User: An arginine on a helix of this target sits ringed by acidic side chains from an antibody Fv. The target is a DUF2218 domain-containing protein from Psychromonas.

Target sequence: MHNSKTLIKSEHAGRYLQTLCKHFSRKVPAEWDQQAGKVNFAMGECKLTYLKEANALALYCSADSQDKLSTIQRILEQHVTMLSRRETISMVWSNT

Starting Fv: VH: QVQLQESGAEVMKPGASVKISCKATGYTDTDDDFEWMKQRPGGGLEYIGEIYTFLGGTYYNEKFKGKATFTADTSSNTAYMQLSSLTSEDSAVYYCARWENFEEYWGQGTTLTVSS VL: DIELTQSPATLSVTPGDSVSLSCRASQSVYNFVHWYQQKSHEPPRLLIKYASTRLSGIPSRFSGSGSGTDFTLSINSVETEDFGMYFCGQGLTLTVTFGGGTKLEIK

Folding the sequences together gives this model.
């Protein structure tokens, strides 16, 4: 099992949680509330946690191969880039 | 009840620009996307792209970059698509769509006819 | 860049027949395929998401199957209200793509 995490730092972190989960729910099974979410990609999963005190959204991804994990990371980076037109978001992944 | 109301049919000359509107009513969340699709005569269906009104994000199918431009007015929950430099290949029905409660709702379609 | 090929282009049947509509992807799209129905002068309507999940209100005679590159929409005992166009669409990539459609018509 391969795991990685990143943080999205933004005063809009709660909105990123809602928007990412709603967007992916059109494509794959997803569930979320005001504090957390989970997206079940075909190649793995991503858990999202809104850290209100830190103005951050934590993303925790897992897959059964590095190639699948890298695919999930790229999908998430593309979507965050698409959404963050009014601010600059840097996503740095740490393997765990 | 959720509705998407598009602007009326347009007849345009080549080289002109047109702006199609899509007004959403009955939705509870204004931080939603508006998707745009093109359907050619003969039934072909193409995705143009989408706009997210609060975060300001846009995504364009590479095929439509430079052709389509998305804007939105969040106070009226209305999205707009401008098509520029019209040619006969732009003649089609254009749909907007939006998700609510895990369902996708489509506007009624805007027929664009570009003729010389 | 992912192509979806639907076959047949036209399917002529009598009400009561059971049919299968095919959608083939140029590369694996896992289960990120959706099926739409479109009746004359109406917008498309989502029937099935994630290859096999039927939406609320869709009759049980509709079912979807497949994964990877080959997908099927099945209609068990076609009813007169089912005639129209059927599209598959893939959602794996940011750019959504659609098949060319299958016309289901009365024989």
């Amino acid at each position: 099992m391969h795991n990685s995490k990143t943080l999205i730092k933004s005063e809009h972190a709660g909105r990123y949680l809602q928007t990412l989960c709603k967007h992916f729910s059109r494509k794959v099974p997803a569930e979320w509330d005001q504090q957390a979410g989970k997206v079940n990609f075909a190649m793995g999963e991503c858990k999202l946690t809104y850290l209100k005190e830190a103005n951050a959204l934590a993303l925790y991804c897992s897959a059964d191969s590095q190639d699948k994990l890298s695919t999930i990371q790229r999908i998430l980076e593309q979507h965050v880039t698409m959404l963050s037109r009014r601010e600059t978001i840097s996503m740095v992944w740490s393997n765990t | 009840q959720v509705q998407l109301q598009e602007s009326g049919a347009e007849v345009m000359k080549p080289g002109a620009s047109v702006k199609i509107s899509c007004k959403a009513t009955g939705y509870t969340d204004t931080d939603d996307d508006f998707e745009w699709m093109k359907q050619r005569p003969g039934g072909g269906l193409e995705y143009i792209g989408e706009i997210y009104t609060f975060l300001g994000g846009t995504y364009y199918n590479e095929k439509f970059k430079g052709k389509a431009t998305f804007t939105a007015d969040t106070s009226s929950n209305t999205a707009y698509m401008q098509l520029s430099s019209l040619t006969s290949e732009d003649s089609a029905v254009y749909y907007c769509a939006r998700w609510e409660n895990f369902e996708e709702y489509w506007g009624q379609g805007t027929t664009l006819t570009v003729s010389s | 860049d992912i192509e979806l090929t639907q076959s047949p282009a036209t399917l002529s049947v009598t009400p009561g027949d059971s049919v299968s509509l095919s959608c083939r992807a140029s590369q694996s799209v896992y289960n990120f395929v959706h099926w739409y129905q479109q009746k004359s002068h109406e917008p498309p309507r989502l029937l099935i998401k994630y290859a096999s999940t039927r939406l609320s209100g869709i009759p049980s005679r509709f079912s979807g199957s497949g994964s990877g590159t080959d997908f099927t929409l099945s209609i068990n005992s076609v009813e007169t209200e089912d005639f129209g166009m059927y599209f598959c669409g893939q959602g794996l990539t940011l750019t959504v793509t659609f098949g060319g459609g299958t016309k289901l018509e009365i024989k």

How do they meet?

Expert: Every structure and binding effect here is computed, not measured. Numbering runs sequentially along each chain; binder residues are marked heavy or light, and all others are the target's.

That arginine, Arg26, forms salt bridges with heavy Asp33, Glu35 and Glu50. Heavy Tyr52 and Leu55 rest against a helical surface that includes Thr19 and Leu83, while light-chain aromatics cover loop residues Val28, Ala42 and Met43. This design is the first baseline.

User: Rate heavy leucine 55 to asparagine as positive, negative or null for affinity.

Expert: Strongly negative, the prediction says. The leucine lies against Tyr16, Thr19 and Leu83, and a polar amide probably suits that largely nonpolar patch poorly. The variant yields no reliable bound structure, so its contacts are unknown.

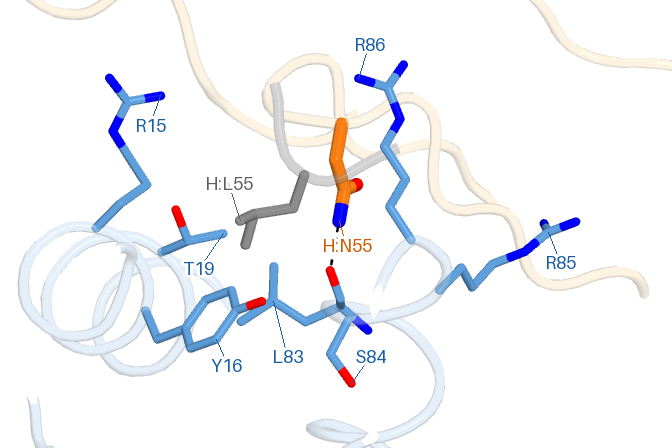
Heavy leucine 55 to asparagine near Tyr16, Thr19 and Leu83, with the old side chain gray, the new one orange and target residues blue. The close-ups each come from a single predicted structure, whose polar contacts are dashed; only those that persist from model to model count as bonds in the text.

User: Would you expect heavy phenylalanine 102 to valine, with light tyrosine 30 to tryptophan, to destabilise the complex?

Expert: Yes, it is predicted to be less stable. Heavy Phe102 meets Ser25 and Trp32, and light Tyr30 meets Ala42 and Met43. Neither replacement keeps a consistent contact. Valine may be too short and tryptophan too bulky, but their effects cannot be separated.

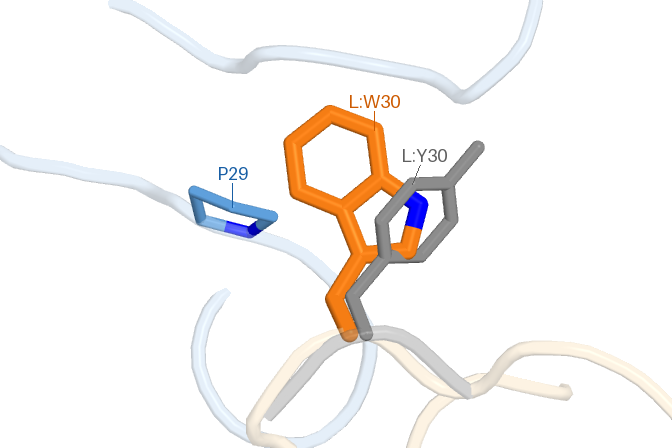
Light tyrosine 30 to tryptophan near Pro29, with the old binder overlaid on the new pose.

User: Can the light leucine 92 to phenylalanine variant out-bind the baseline?

Expert: Yes, it is predicted to. Leucine only grazes Met43, whereas the larger ring settles against Thr71, plausibly filling spare room. Elsewhere, heavy Glu100 gains a salt bridge to Lys22 and light Phe32 reaches Lys27, though heavy Thr58 loses a backbone hydrogen bond to Arg85. This variant becomes the baseline.

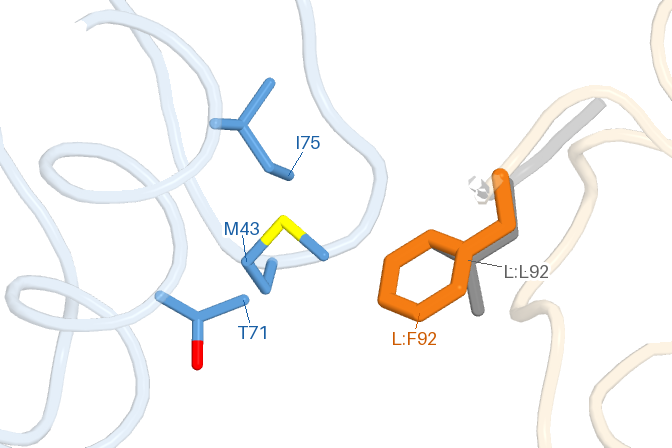
Light leucine 92 to phenylalanine beside Met43, Thr71 and Ile75.

User: Where does heavy leucine 55 to arginine land relative to that baseline?

Expert: Far below it in predicted binding. Leucine here nestles among His12, Arg15, Tyr16, Thr19 and Leu83; arginine keeps only His12. Heavy Glu35 and Glu50 also lose their bridges to Arg26, although heavy Asp32 gains one. A long cation near Arg15 may unsettle the wider interface.

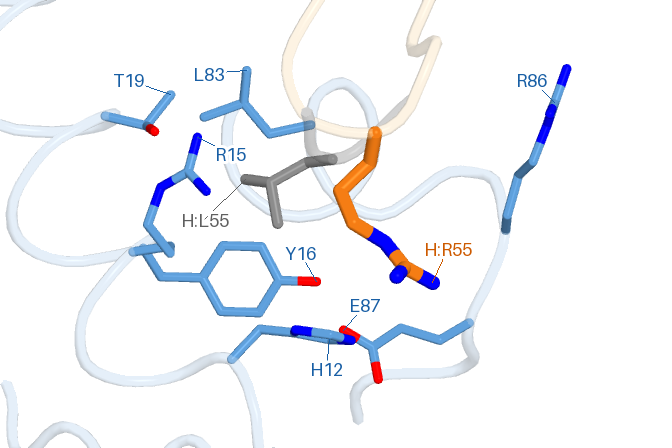
Heavy leucine 55 to arginine among His12, Arg15, Tyr16 and Leu83.

User: Does light asparagine 31 to glycine improve affinity?

Expert: No, predicted affinity is about steady. Asparagine merely brushes Lys27, Val28 and Ala42, and glycine still brushes Lys27 and Ala42, so the side chain seems to contribute little. The mutation is not kept.

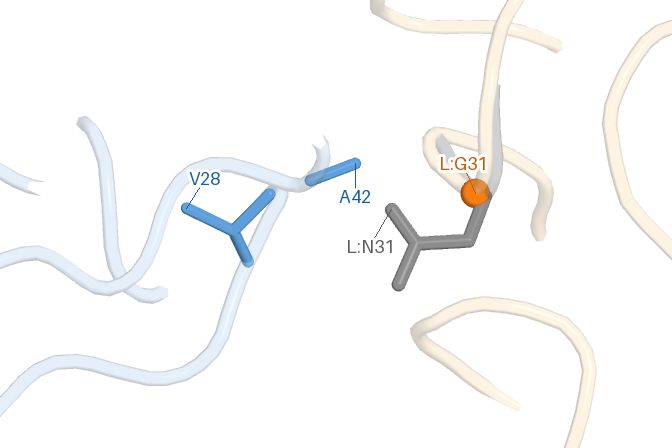
Light asparagine 31 to glycine beside Val28 and Ala42.

User: How do you rate heavy aspartate 31 to threonine together with light phenylalanine 32 to histidine?

Expert: Negative for computed affinity. The aspartate, only loosely near Arg15 and Thr19 in this baseline, gives way to a threonine that hydrogen-bonds to Lys22. The histidine retains the phenylalanine's contact with Val28 but loses Lys27. Either the reduced packing or the missing negative charge beside a basic surface could outweigh the new bond.

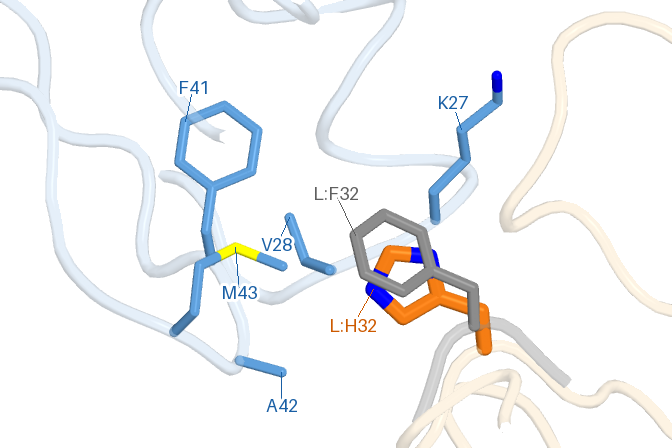
Light phenylalanine 32 to histidine near Lys27 and Val28.

User: Would heavy leucine 55 to asparagine destabilise the present baseline's complex?

Expert: Yes, severe destabilisation is predicted again. Leucine's seat between His12, Tyr16 and Leu83 is given up, and no trustworthy pose emerges. Having light Phe92 apparently cannot compensate.

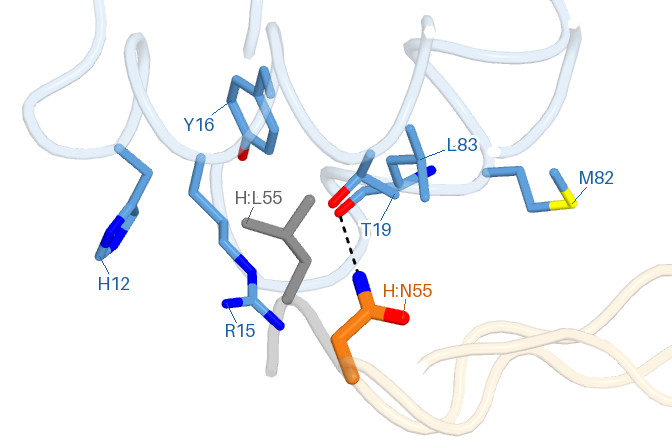
Heavy leucine 55 to asparagine among His12, Tyr16, Thr19 and Leu83.

User: Can heavy tyrosine 52 to valine, plus light tyrosine 30 to asparagine, out-bind the baseline?

Expert: No, it is expected to fall far short. Heavy Tyr52 covers Thr19, Met82 and Leu83 and hydrogen-bonds to His23, while light Tyr30 covers Ala42 and Met43. Removing both rings probably costs too much packing, but the variant cannot be placed reliably, and neither mutation can be singled out.

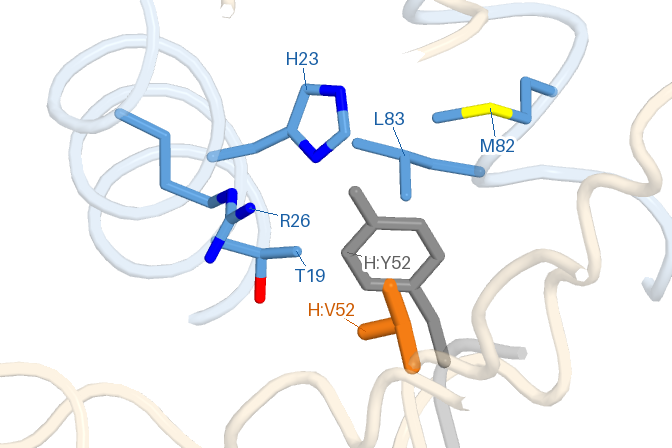
Heavy tyrosine 52 to valine near Thr19, His23, Met82 and Leu83.

User: Where does heavy aspartate 33 to glutamate, with heavy tyrosine 52 to phenylalanine, land?

Expert: Above the baseline in predicted binding, so both are carried forward. The aspartate by now hardly reaches Arg26; the longer glutamate lies against His23 and hydrogen-bonds to it. Phenylalanine gives up the tyrosine's bond to His23 but packs against that residue, still covering Thr19, Met82 and Leu83. Heavy Glu104 also gains a bridge to Arg26. The mutations may cooperate, one taking over the other's polar role, though neither is tested alone.

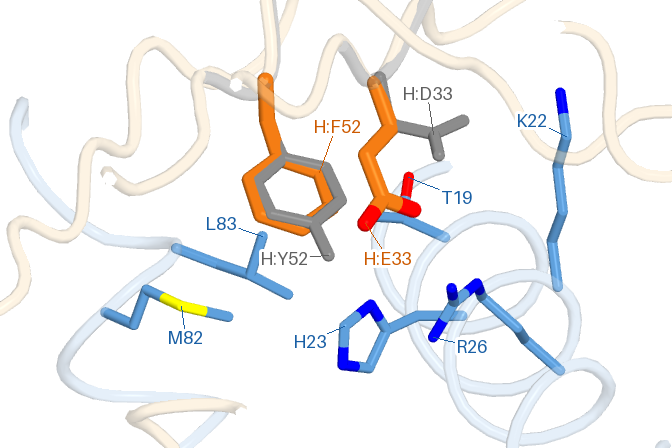
Heavy tyrosine 52 to phenylalanine and heavy aspartate 33 to glutamate around Thr19, His23, Arg26 and Met82.

User: Does heavy leucine 55 to threonine, with heavy glutamate 100 to glutamine, improve affinity?

Expert: No, modelled affinity drops. Threonine contacts Leu83 and hydrogen-bonds to its backbone, but abandons the rest of leucine's patch. Neutral glutamine cannot keep the glutamate's salt bridge and only skims Lys22. Either loss could matter, as could the vanished links from heavy Phe54 to Arg86 and heavy Glu104 to Arg26.

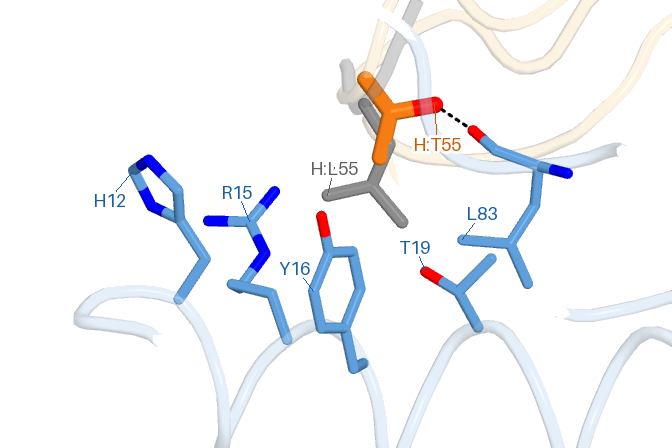
Heavy leucine 55 to threonine near Tyr16, Thr19 and Leu83.

User: Rate heavy leucine 55 to asparagine combined with light threonine 93 to serine.

Expert: Strongly negative by prediction, with no dependable binding geometry. Light Thr93 has only a glancing contact with Lys27 to lose. Since the asparagine alone fares similarly on earlier baselines, losing leucine's packing is the likelier cause.

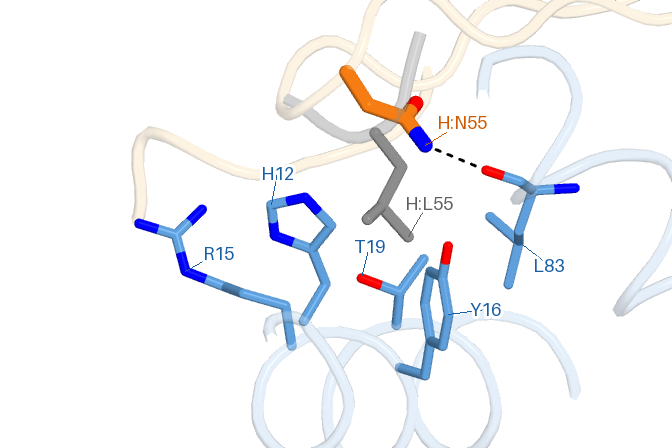
Heavy leucine 55 to asparagine beside Arg15, Tyr16 and Leu83.

User: Would you expect heavy glycine 56 to aspartate to destabilise the complex?

Expert: Yes, and the predicted loss is large. Glycine scarcely meets Arg85 and Arg86, whereas aspartate makes a backbone hydrogen bond to Arg85 and a salt bridge to Arg86. However, heavy Phe54 loses its backbone bond to Arg86, and heavy Leu55 comes off Thr19 and Leu83. Glycine may permit a loop shape that seats the leucine, which seems worth more than the new charge pair.

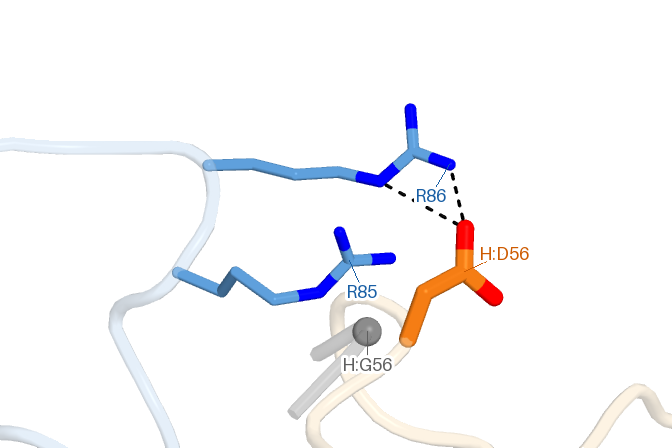
Heavy glycine 56 to aspartate beside Arg85 and Arg86.

User: Can heavy leucine 55 to asparagine out-bind the baseline when joined by heavy glycine 57 to isoleucine?

Expert: No, its computed binding falls far short. Heavy Gly57 sits at the fringe of Met82, Leu83 and Arg85. Adding nonpolar bulk there does not appear to replace leucine's packing, and the bound arrangement is too uncertain to say more.

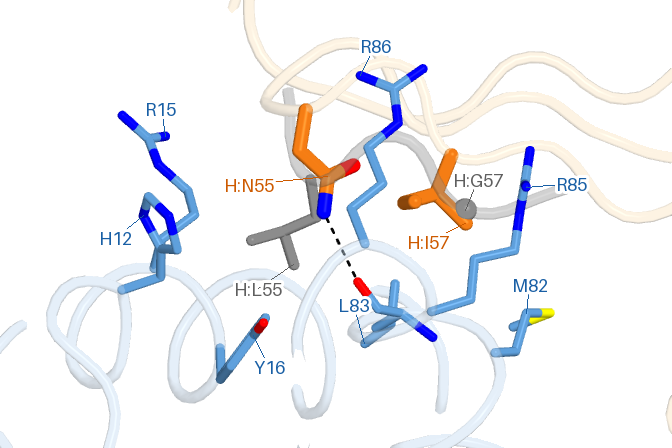
Heavy leucine 55 to asparagine and heavy glycine 57 to isoleucine near Tyr16, Met82, Leu83 and Arg85.

User: Where does heavy leucine 55 to tyrosine, with heavy glycine 57 to threonine, land?

Expert: Far below the baseline in expected affinity. Both the closely packed leucine and the lightly touching glycine become larger, which might crowd the loop against Leu83. Without a credible pose, that remains a guess.

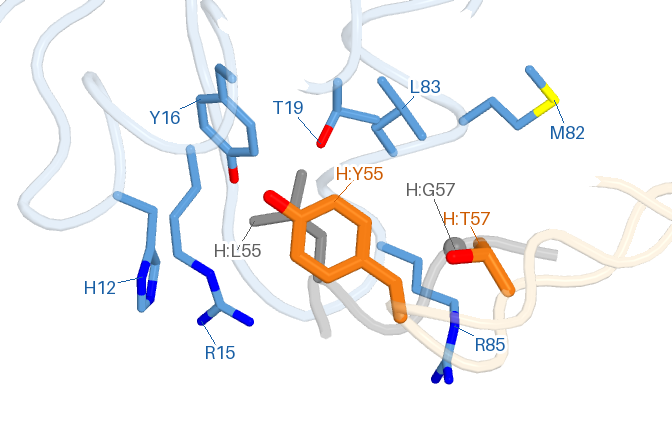
Heavy leucine 55 to tyrosine and heavy glycine 57 to threonine near Tyr16, Thr19, Met82 and Leu83.

User: Does heavy glycine 57 to alanine, with light tyrosine 30 to asparagine, improve affinity?

Expert: No, predicted affinity drops sharply. The ring lying on Ala42 and Met43 is removed, and a methyl group is added where glycine skirts Met82, Leu83 and Arg85. Lost packing or loop strain could be responsible; the new contacts are unresolved, and neither mutation appears alone.

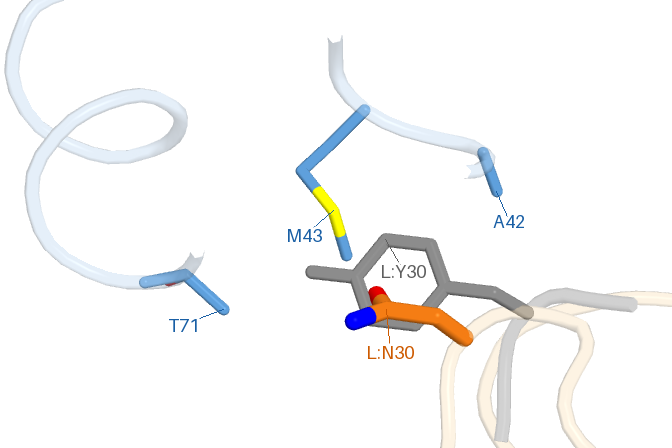
Light tyrosine 30 to asparagine near Ala42, Met43 and Thr71.

User: Rate light phenylalanine 32 to aspartate plus light tyrosine 50 to phenylalanine.

Expert: Strongly negative for modelled affinity. Light Phe32 presses on Lys27 and Val28, but aspartate hardly engages Lys27 despite its opposite charge. At light 50, the ring still packs, but losing the hydroxyl removes hydrogen bonds to the backbone of Ser25 and Val28. Both changes plausibly weaken the hold on this stretch.

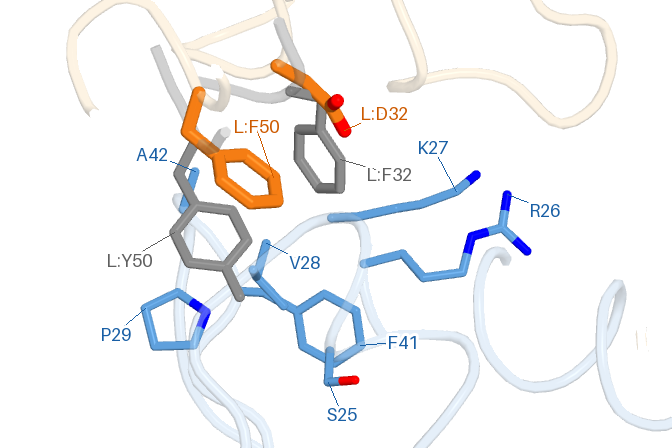
Light tyrosine 50 to phenylalanine and light phenylalanine 32 to aspartate along Ser25, Arg26, Lys27 and Val28.

User: Would heavy leucine 55 to tyrosine on its own destabilise the complex?

Expert: Yes, greatly, according to the prediction. Tyrosine only brushes His12, Arg15, Tyr16, Arg85 and Arg86, leaving leucine's partners Thr19 and Leu83 behind. Heavy Trp99 also lets go of Ser25. The patch seems to select for shape as well as nonpolar character.

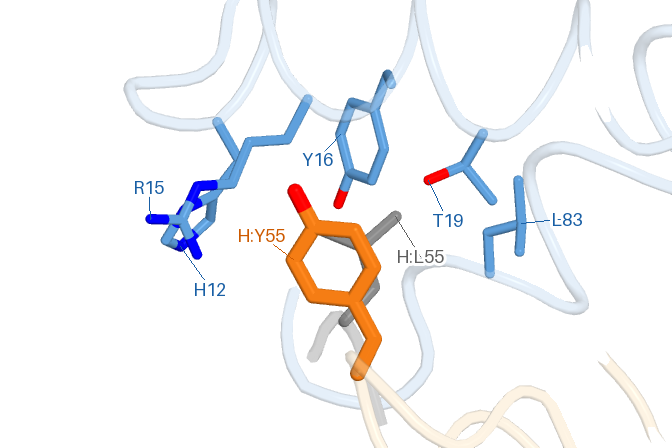
Heavy leucine 55 to tyrosine among His12, Arg15, Tyr16 and Leu83.

User: Can heavy threonine 30 to aspartate, with light asparagine 31 to glycine, out-bind the baseline?

Expert: Yes, it is predicted to, and both are kept. Threonine only grazes Arg15, whereas aspartate forms a salt bridge and a backbone hydrogen bond with it. Light 31 stays marginal, near Ala42. Because the glycine alone makes little difference on an earlier baseline, the aspartate probably supplies the gain.

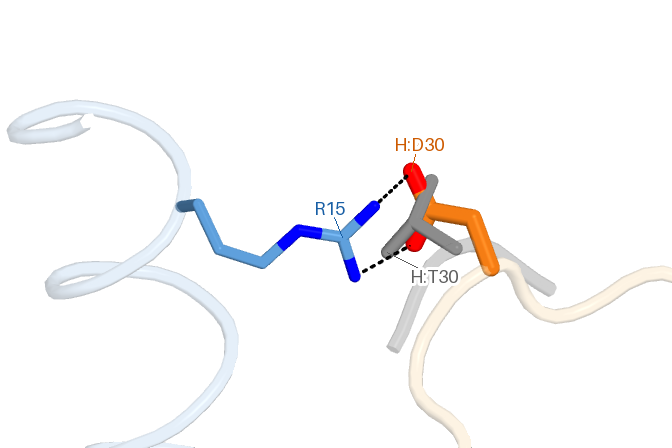
Heavy threonine 30 to aspartate beside Arg15.

User: Which design is best overall?

Expert: That latest variant, whose predicted binding is far better than the start's. It carries heavy Asp30, Glu33 and Phe52 with light Gly31 and Phe92.

Final Fv: VH: QVQLQESGAEVMKPGASVKISCKATGYTDDDDEFEWMKQRPGGGLEYIGEIFTFLGGTYYNEKFKGKATFTADTSSNTAYMQLSSLTSEDSAVYYCARWENFEEYWGQGTTLTVSS VL: DIELTQSPATLSVTPGDSVSLSCRASQSVYGFVHWYQQKSHEPPRLLIKYASTRLSGIPSRFSGSGSGTDFTLSINSVETEDFGMYFCGQGFTLTVTFGGGTKLEIK

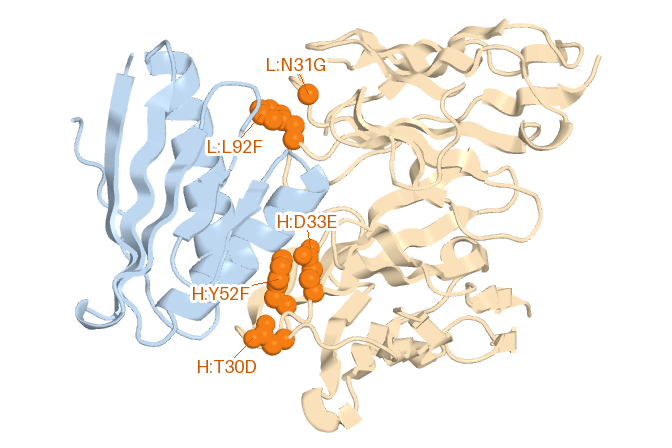
The whole final complex, with the target pale blue, the binder pale orange and side chains that differ from the start as orange spheres.

User: What does this target want from a binder?

Expert: The predictions favor well-placed acids around snug nonpolar packing. In the confidently modelled final interface, heavy Asp30 pairs with Arg15; heavy Asp29, Asp31 and Glu100 with Lys22; and heavy Glu35 and Glu104 with Arg26.

The clearest preference is leucine at heavy 55, against Tyr16, Thr19 and Leu83, with glycine at heavy 56 and possibly heavy 57. Heavy Phe52 and Glu33 suit His23 as a pair, and light Phe92 suits Thr71 and Ile75. Evidence from paired mutations also supports keeping the aromatics heavy Phe102 by Trp32, light Tyr30 by Met43, and light Phe32 and Tyr50 by Lys27 and Val28, including that last tyrosine's hydroxyl.

The predictions disfavor polar, charged or bulkier replacements for heavy Leu55, trading well-seated rings for small side chains, and adding a salt bridge at the expense of neighbouring packing.